Researcher: How can a binder cover exposed hydrophobic side chains while also accommodating the charges around them? That is the problem at this site on a bacterial YCII-related domain-containing protein.

The target sequence is: MQFVVTAYDHTDPEAFNRRLENRQAHLEGIRAMAKEGTFISGGAILNDEGRMVGSTVHVEFENREALDLWLKSDPYVTGRVWNEIDVREIKLVNITT

The starting minibinder, of 80 residues, is: GLSVEEVYSLLTNNDDFDSVERKKSKDGFPLFKVKIPISYNGPAYESIYIKYDPDEDKFYYSSPKAPDDEHELDRSVLER

Computed backbone of the complex, before any changes:
């Protein structure tokens, strides 16, 4: 099953410090997911000032329960970087050349 | 406190910063523009200003589009 995860960061004054503190651990997890085929694509959501205010990721898991286990353990969740998290099932278009 | 060169070295050794550019500040404090990768797989970046206040021994960050809106940056996240 494919999902889009749209997450917005906390907006308190310390939120950016927590993002930087957890960023390398988060990227390590994402690289492991990419190697397993569970991470497809993603990046930061920007505000009008070009600041990171969230993340969007396309992932593939066996089911919603497997995705929820990942979210429960991700350093951006456990480190209180992501505040509001929306999950929707999607079908990504496969464009090959 | 840290010298300008010690601050520069701290920022250039940080795994989160892709580039570090020296800037002139109005108050003469060490000021830098840094790029943080925002894409997991691409070359897109966020730019921030990082300023060191040698009197307080503290770091601040701001957006280049709103440089006067400064926020304290923890030294611990820079030392990684």
């Amino acid at each position: 099953m494919q999902f889009v995860v749209t997450a917005y960061d906390h907006t308190d004054p310390e939120a950016f410090n927590r993002r930087l503190e957890n960023r390398q651990a988060h990227l390590e997890g994402i690289r492991a997911m990419a190697k397993e085929g569970t991470f497809i694509s993603g990046g930061a959501i920007l505000n009008d000032e070009g600041r990171m205010v969230g993340s969007t990721v396309h992932v593939e898991f066996e089911n919603r329960e497997a995705l929820d286990l990942w979210l429960k353990s991700d350093p951006y969740v456990t480190g209180r970087v992501w505040n509001e998290i929306d999950v929707r099932e999607i079908k990504l278009v496969n464009i090959t050349t | 406190g840290l010298s300008v060169e010690e601050v520069y070295s701290l920022l250039t050794n940080n795994d989160d910063f892709d580039s570090v550019e020296r800037k002139k500040s109005k108050d003469g404090f060490p000021l830098f523009k840094v790029k943080i990768p925002i894409s997991y797989n691409g070359p897109a970046y966020e730019s921030i200003y990082i300023k060191y206040d040698p009197d307080e021994d503290k770091f601040y960050y701001s957006s280049p589009k709103a440089p006067d809106d400064e926020h304290e940056l923890d030294r611990s996240v820079l030392e990684r």

Modeller: Every structure and binding outcome here is predicted from a modelled interface, not measured. Each mutant carries substitutions in the binder and is compared with the template, the best design so far.

Researcher: Binder Leu73 rests against target Phe16. What does leucine 73 to isoleucine do?

Modeller: Computed binding goes down. Ile73 leaves Phe16 and only grazes target Asn17 and Leu20, while binder Glu46 loses its salt bridge to target Arg51. Branching nearer the backbone may fit this loop poorly.

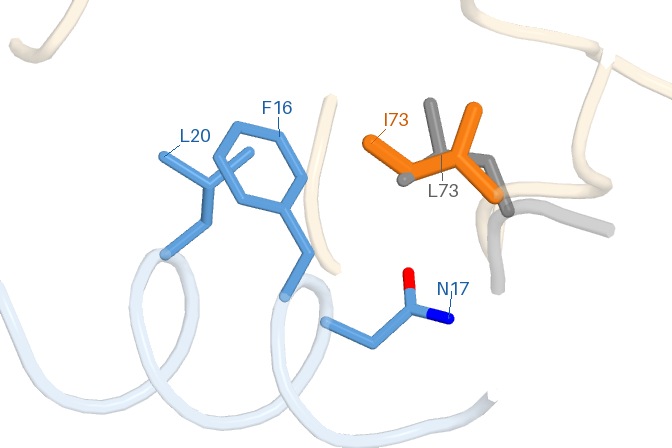
Leucine 73 to isoleucine, with the old side chain gray, the new one orange, and target Phe16, Asn17 and Leu20 blue. Throughout, dashed lines are the polar contacts of just the one model drawn; the text goes by what most predictions agree on, which may be fewer bonds.

Researcher: In the binder's loops, Asp16 forms a salt bridge with target Arg23, and Asp74 touches target Asn17 near Glu14. What about aspartate 16 to asparagine with aspartate 74 to tyrosine?

Modeller: The pair is predicted to be advantageous and enters the template. Asn16 hydrogen-bonds to target Arg23, Gln24 and the Leu20 backbone; Tyr74 packs against and hydrogen-bonds to Glu14. Relieving repulsion between carboxylates plausibly helps, though either substitution could be responsible.

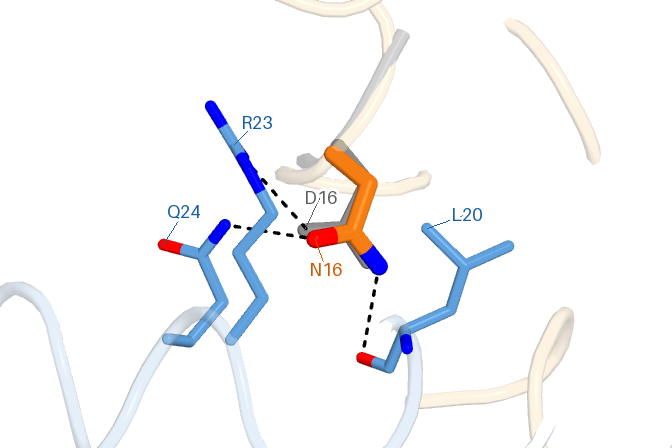
Aspartate 16 to asparagine, beside target Leu20, Arg23 and Gln24.

Researcher: Asn16 holds those hydrogen bonds, while binder Ala66 just brushes target Glu49. And asparagine 16 to valine with alanine 66 to arginine?

Modeller: This mutant is expected to be a weaker binder. Arg66 gains a salt bridge to Glu49, but valine's side chain cannot hydrogen-bond, which probably costs more.

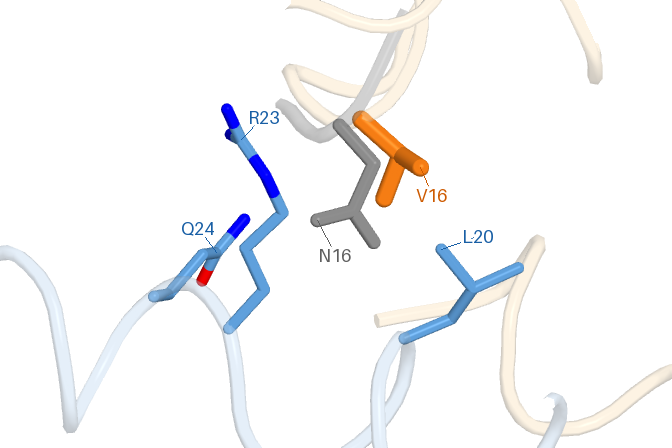
Asparagine 16 to valine, beside target Leu20, Arg23 and Gln24.

Researcher: Binder Asp15 bonds to target Gln24 through its backbone, and Tyr74 engages target Glu14 and Asn17. What of aspartate 15 to glutamine with tyrosine 74 to histidine?

Modeller: They are predicted to be tolerated, and the template stays. Both new residues reproduce the old contacts, which likely explains it.

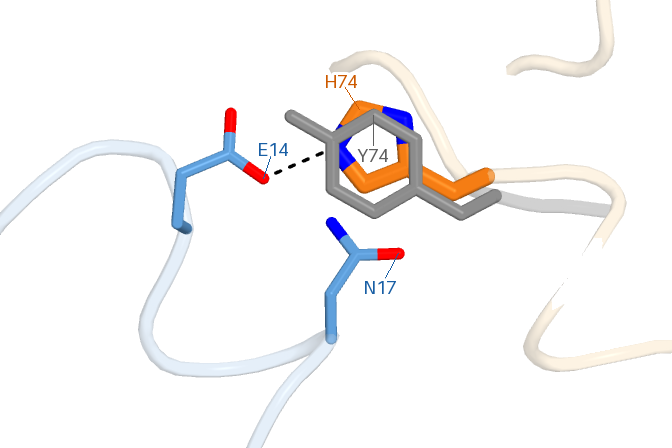
Tyrosine 74 to histidine, with target Glu14 and Asn17.

Researcher: On the binder's strands, Pro37 bonds to target Arg23, and Glu46 touches target Arg51 and Met52. How do proline 37 to glutamine and glutamate 46 to glutamine fare?

Modeller: Computed binding holds steady. Gln37 keeps the backbone bond to Arg23, and Gln46 still bonds to the Met52 backbone, so the charge at 46 seems dispensable.

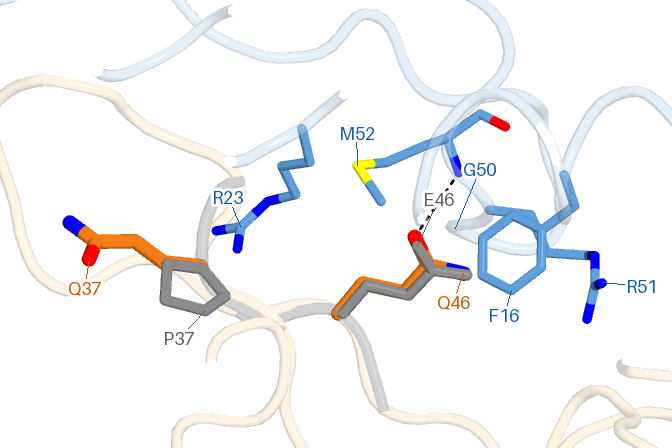
Glutamate 46 to glutamine and proline 37 to glutamine, with target Arg23, Arg51 and Met52.

Researcher: Binder Asp15 meets target Gln24, and Tyr61, on a strand, lies against target Phe16. What about aspartate 15 to tyrosine with tyrosine 61 to valine?

Modeller: Computed binding goes down sharply. No reliable bound arrangement emerges, so there are no contacts to interpret. Valine may be too short to reach Phe16, but the bulk of Tyr15 could also matter.

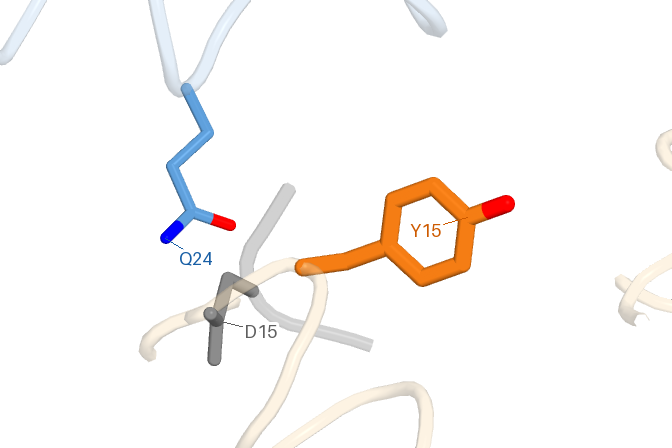
Aspartate 15 to tyrosine, with target Gln24.

Researcher: Take alanine 66 to lysine, at the edge of target Glu49, with tyrosine 74 to lysine, against target Glu14 and Asn17.

Modeller: The pair is predicted to be tolerated, without displacing the template. Lys66 forms a salt bridge with Glu49; Lys74 keeps Asn17 but loses Glu14. These effects may cancel, or both may be small.

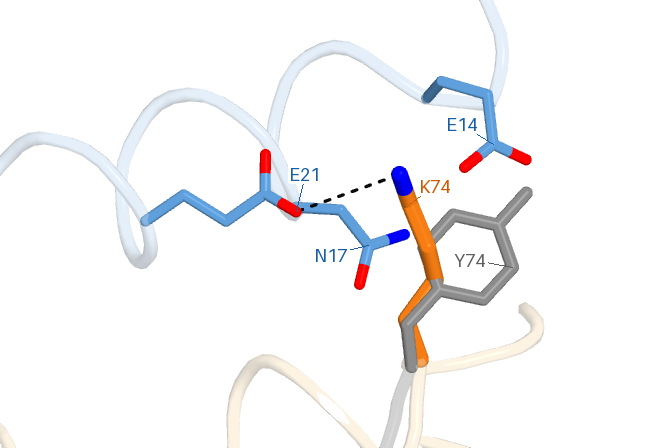
Tyrosine 74 to lysine, near target Glu14, Asn17 and Glu21.

Researcher: Binder Ile38 pairs backbones with target Ala44 and nestles against Leu46 and Met52 there; binder His71 skims target Arg51. What follows from isoleucine 38 to valine with histidine 71 to tyrosine?

Modeller: Computed binding is about level, so neither is kept. Valine retains the same partners despite being smaller, and Tyr71 makes no lasting contact.

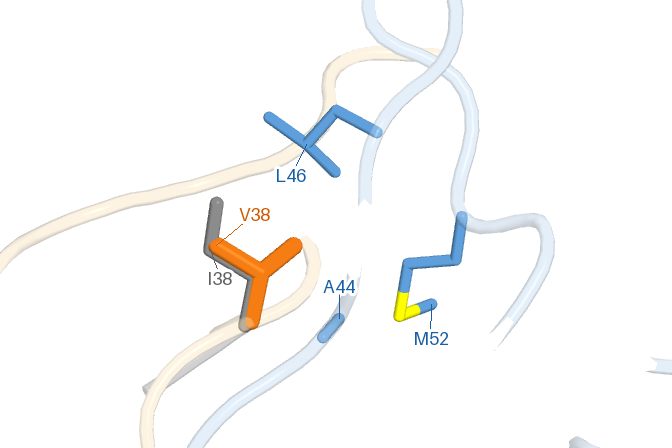
Isoleucine 38 to valine, against target Ala44, Leu46 and Met52.

Researcher: And glutamate 72 to histidine, where the binder's loop backbone bonds to target Asn17?

Modeller: It is predicted to be tolerated, leaving the template unchanged. The bond persists, presumably because it needs no particular side chain.

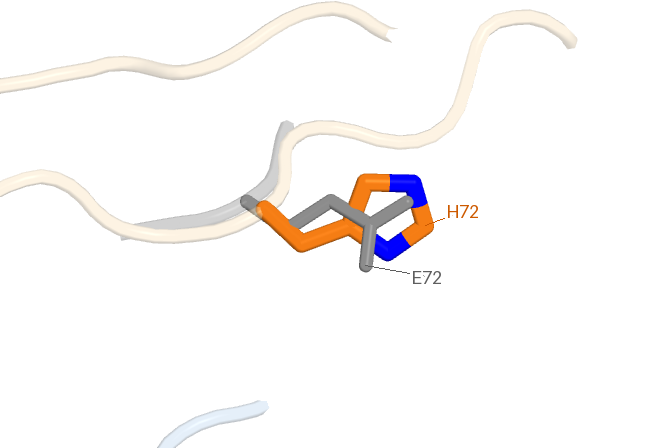
Glutamate 72 to histidine, with no target residue near enough to draw.

Researcher: What about aspartate 15 to histidine, at the contact with target Gln24?

Modeller: Expect similar binding, and the same template. His15 preserves both the packing and the backbone bond, suggesting that the carboxylate contributes little.

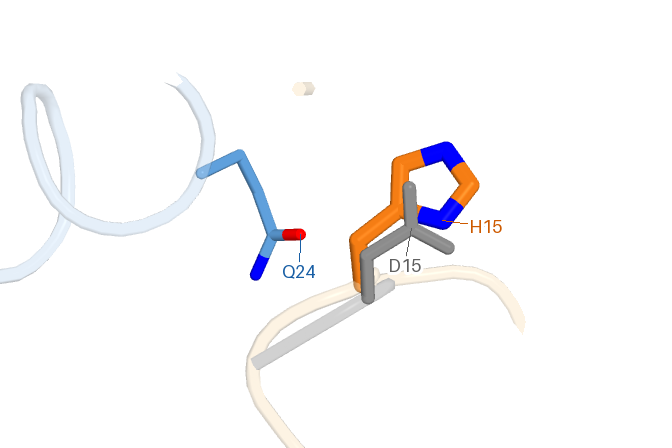
Aspartate 15 to histidine, with target Gln24.

Researcher: Binder Ile38 touches target Ala44, Leu46 and Met52, and Ile48, on a strand, touches target Phe16. How does isoleucine 38 to valine fare with isoleucine 48 to leucine?

Modeller: Computed binding goes up, and both join the template. Their partners are unchanged, so the contacts don't explain the gain. Val38 appeared earlier in a neutral mutant, hinting that Leu48 fits Phe16 better, but no mutant isolates it.

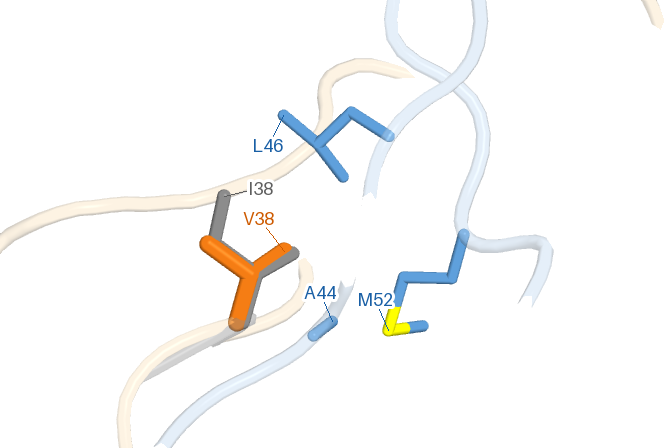
Isoleucine 38 to valine, among target Ala44, Leu46 and Met52.

Researcher: Binder Glu46 now lies against target Phe16, Gly50 and Arg51, and bonds to the target's Met52 backbone. What does glutamate 46 to methionine do?

Modeller: This mutant is expected to be a stronger binder and becomes the template. Met46 gives up the hydrogen bond and packs against Arg51 and Met52. A flexible, nonpolar chain is probably easier to bury here than a carboxylate.

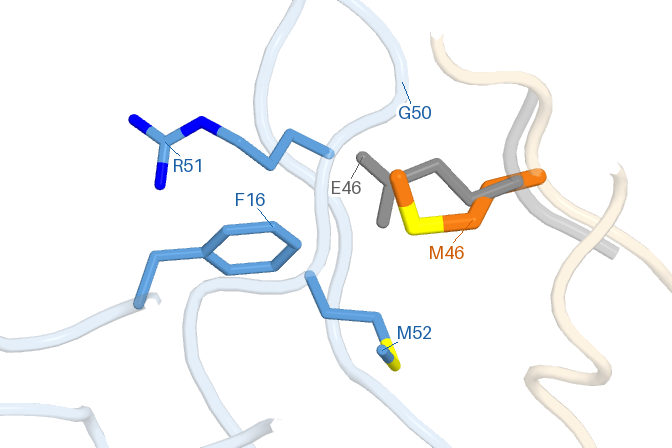
Glutamate 46 to methionine, with target Phe16, Gly50, Arg51 and Met52.

Researcher: With Met46 so placed, and binder Val77 against target Asn17, Leu20 and Glu21, what about methionine 46 to tyrosine plus valine 77 to tyrosine?

Modeller: Together they are predicted to be severely damaging. Tyr46 shifts to target Phe16, Leu46 and Met52, Tyr77 loses Leu20, and binder Val38 loses target Leu46. Either ring may be too large for its place.

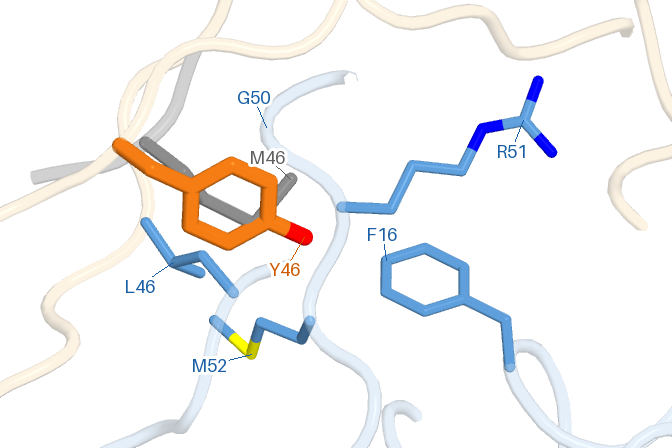
Methionine 46 to tyrosine, with target Phe16, Leu46, Arg51 and Met52.

Researcher: Binder Ile36 lightly touches target Leu20, Arg23 and Met52, and Lys65 leans on target Glu49. And isoleucine 36 to glutamate with lysine 65 to arginine?

Modeller: Computed binding goes down steeply. Glu36 gains a salt bridge to Arg23 and Arg65 adds target Gly50, but binder Asn16 loses its Arg23 bond and Val38 loses target Leu46. The carboxylate may compete for Arg23 while sitting in partly nonpolar surroundings.

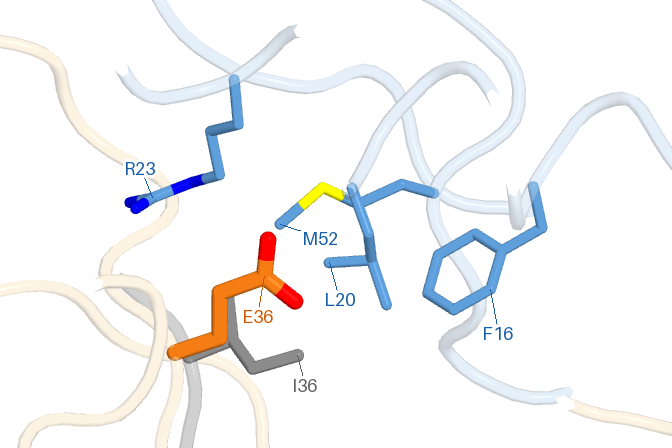
Isoleucine 36 to glutamate, with target Phe16, Leu20, Arg23 and Met52.

Researcher: Consider valine 38 to tyrosine, against target Ala44, Leu46 and Met52, with tyrosine 74 to asparagine, against target Glu14 and Asn17.

Modeller: A weaker binder is expected. Tyr38 keeps the same partners, while Asn74 hydrogen-bonds to target Glu14 and Glu21 but no longer packs against Glu14. Crowding at 38 or reduced packing at 74 is possible; the contacts don't settle it.

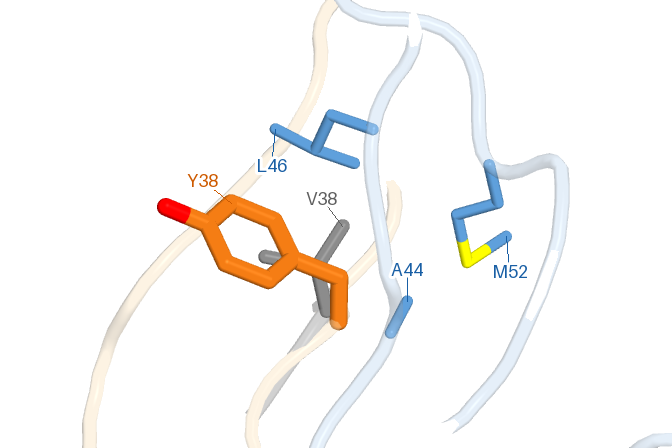
Valine 38 to tyrosine, against target Ala44, Leu46 and Met52.

Researcher: What about isoleucine 36 to leucine, loosely beside target Leu20, Arg23 and Met52, with valine 77 to tyrosine, against target Asn17, Leu20 and Glu21?

Modeller: This is predicted to be very damaging. Leu36 stays as loose as before, while Tyr77 bonds to Glu21 but again loses Leu20. Both mutants carrying Tyr77 fare badly, making it the likelier cause.

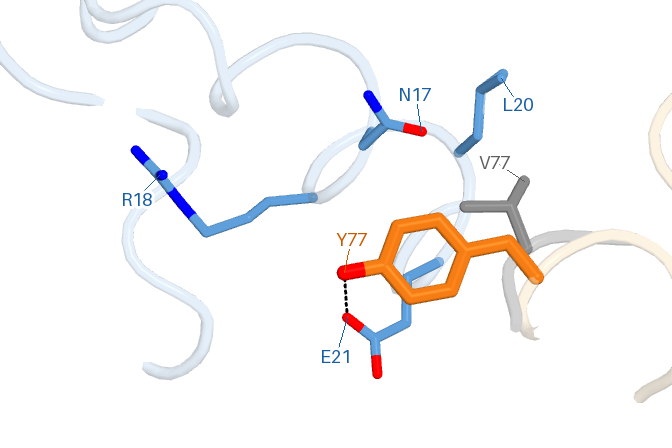
Valine 77 to tyrosine, with target Asn17, Arg18, Leu20 and Glu21.

Researcher: Which design ranks highest overall?

Modeller: The one combining aspartate 16 to asparagine, isoleucine 38 to valine, glutamate 46 to methionine, isoleucine 48 to leucine and aspartate 74 to tyrosine. It is expected to be a far stronger binder than the start, with a confidently modelled interface.

Its sequence is: GLSVEEVYSLLTNNDNFDSVERKKSKDGFPLFKVKIPVSYNGPAYMSLYIKYDPDEDKFYYSSPKAPDDEHELYRSVLER

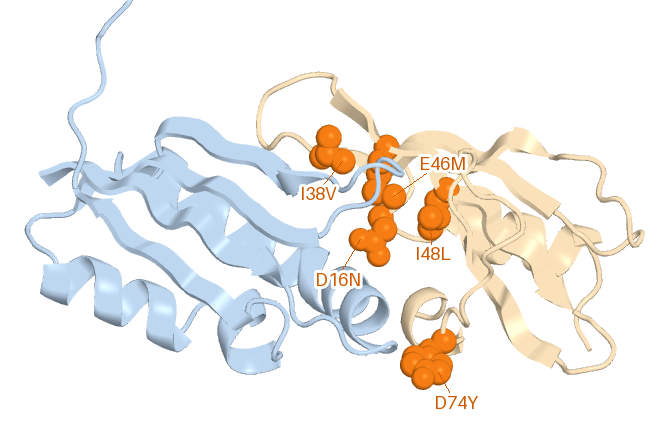
The whole complex, with the target pale blue, the binder pale orange, and side chains that differ from the start as orange spheres.

Researcher: What does this target want from a binder?

Modeller: The predictions favor well-fitted hydrophobic packing: Val38 against target Ala44, Leu46 and Met52, Met46 against target Arg51 and Met52, Leu48 and Tyr61 around target Phe16, and a compact Val77 against target Leu20. Binder Tyr40, never varied, bonds to target His26 and packs against the target's Leu27, Ile30 and Phe39.

Around that packing, they favor a hydrogen-bonding side chain at binder position 16 and a non-acidic one, such as tyrosine, at 74. Binder positions 15, 37 and 72 bond through their backbones and accept some variety. The predictions argue against isoleucine at 73 and, with the uncertainty of paired substitutions, against tyrosine at 38, 46 or 77, valine at 16 or 61, and glutamate at 36, even though it adds a salt bridge.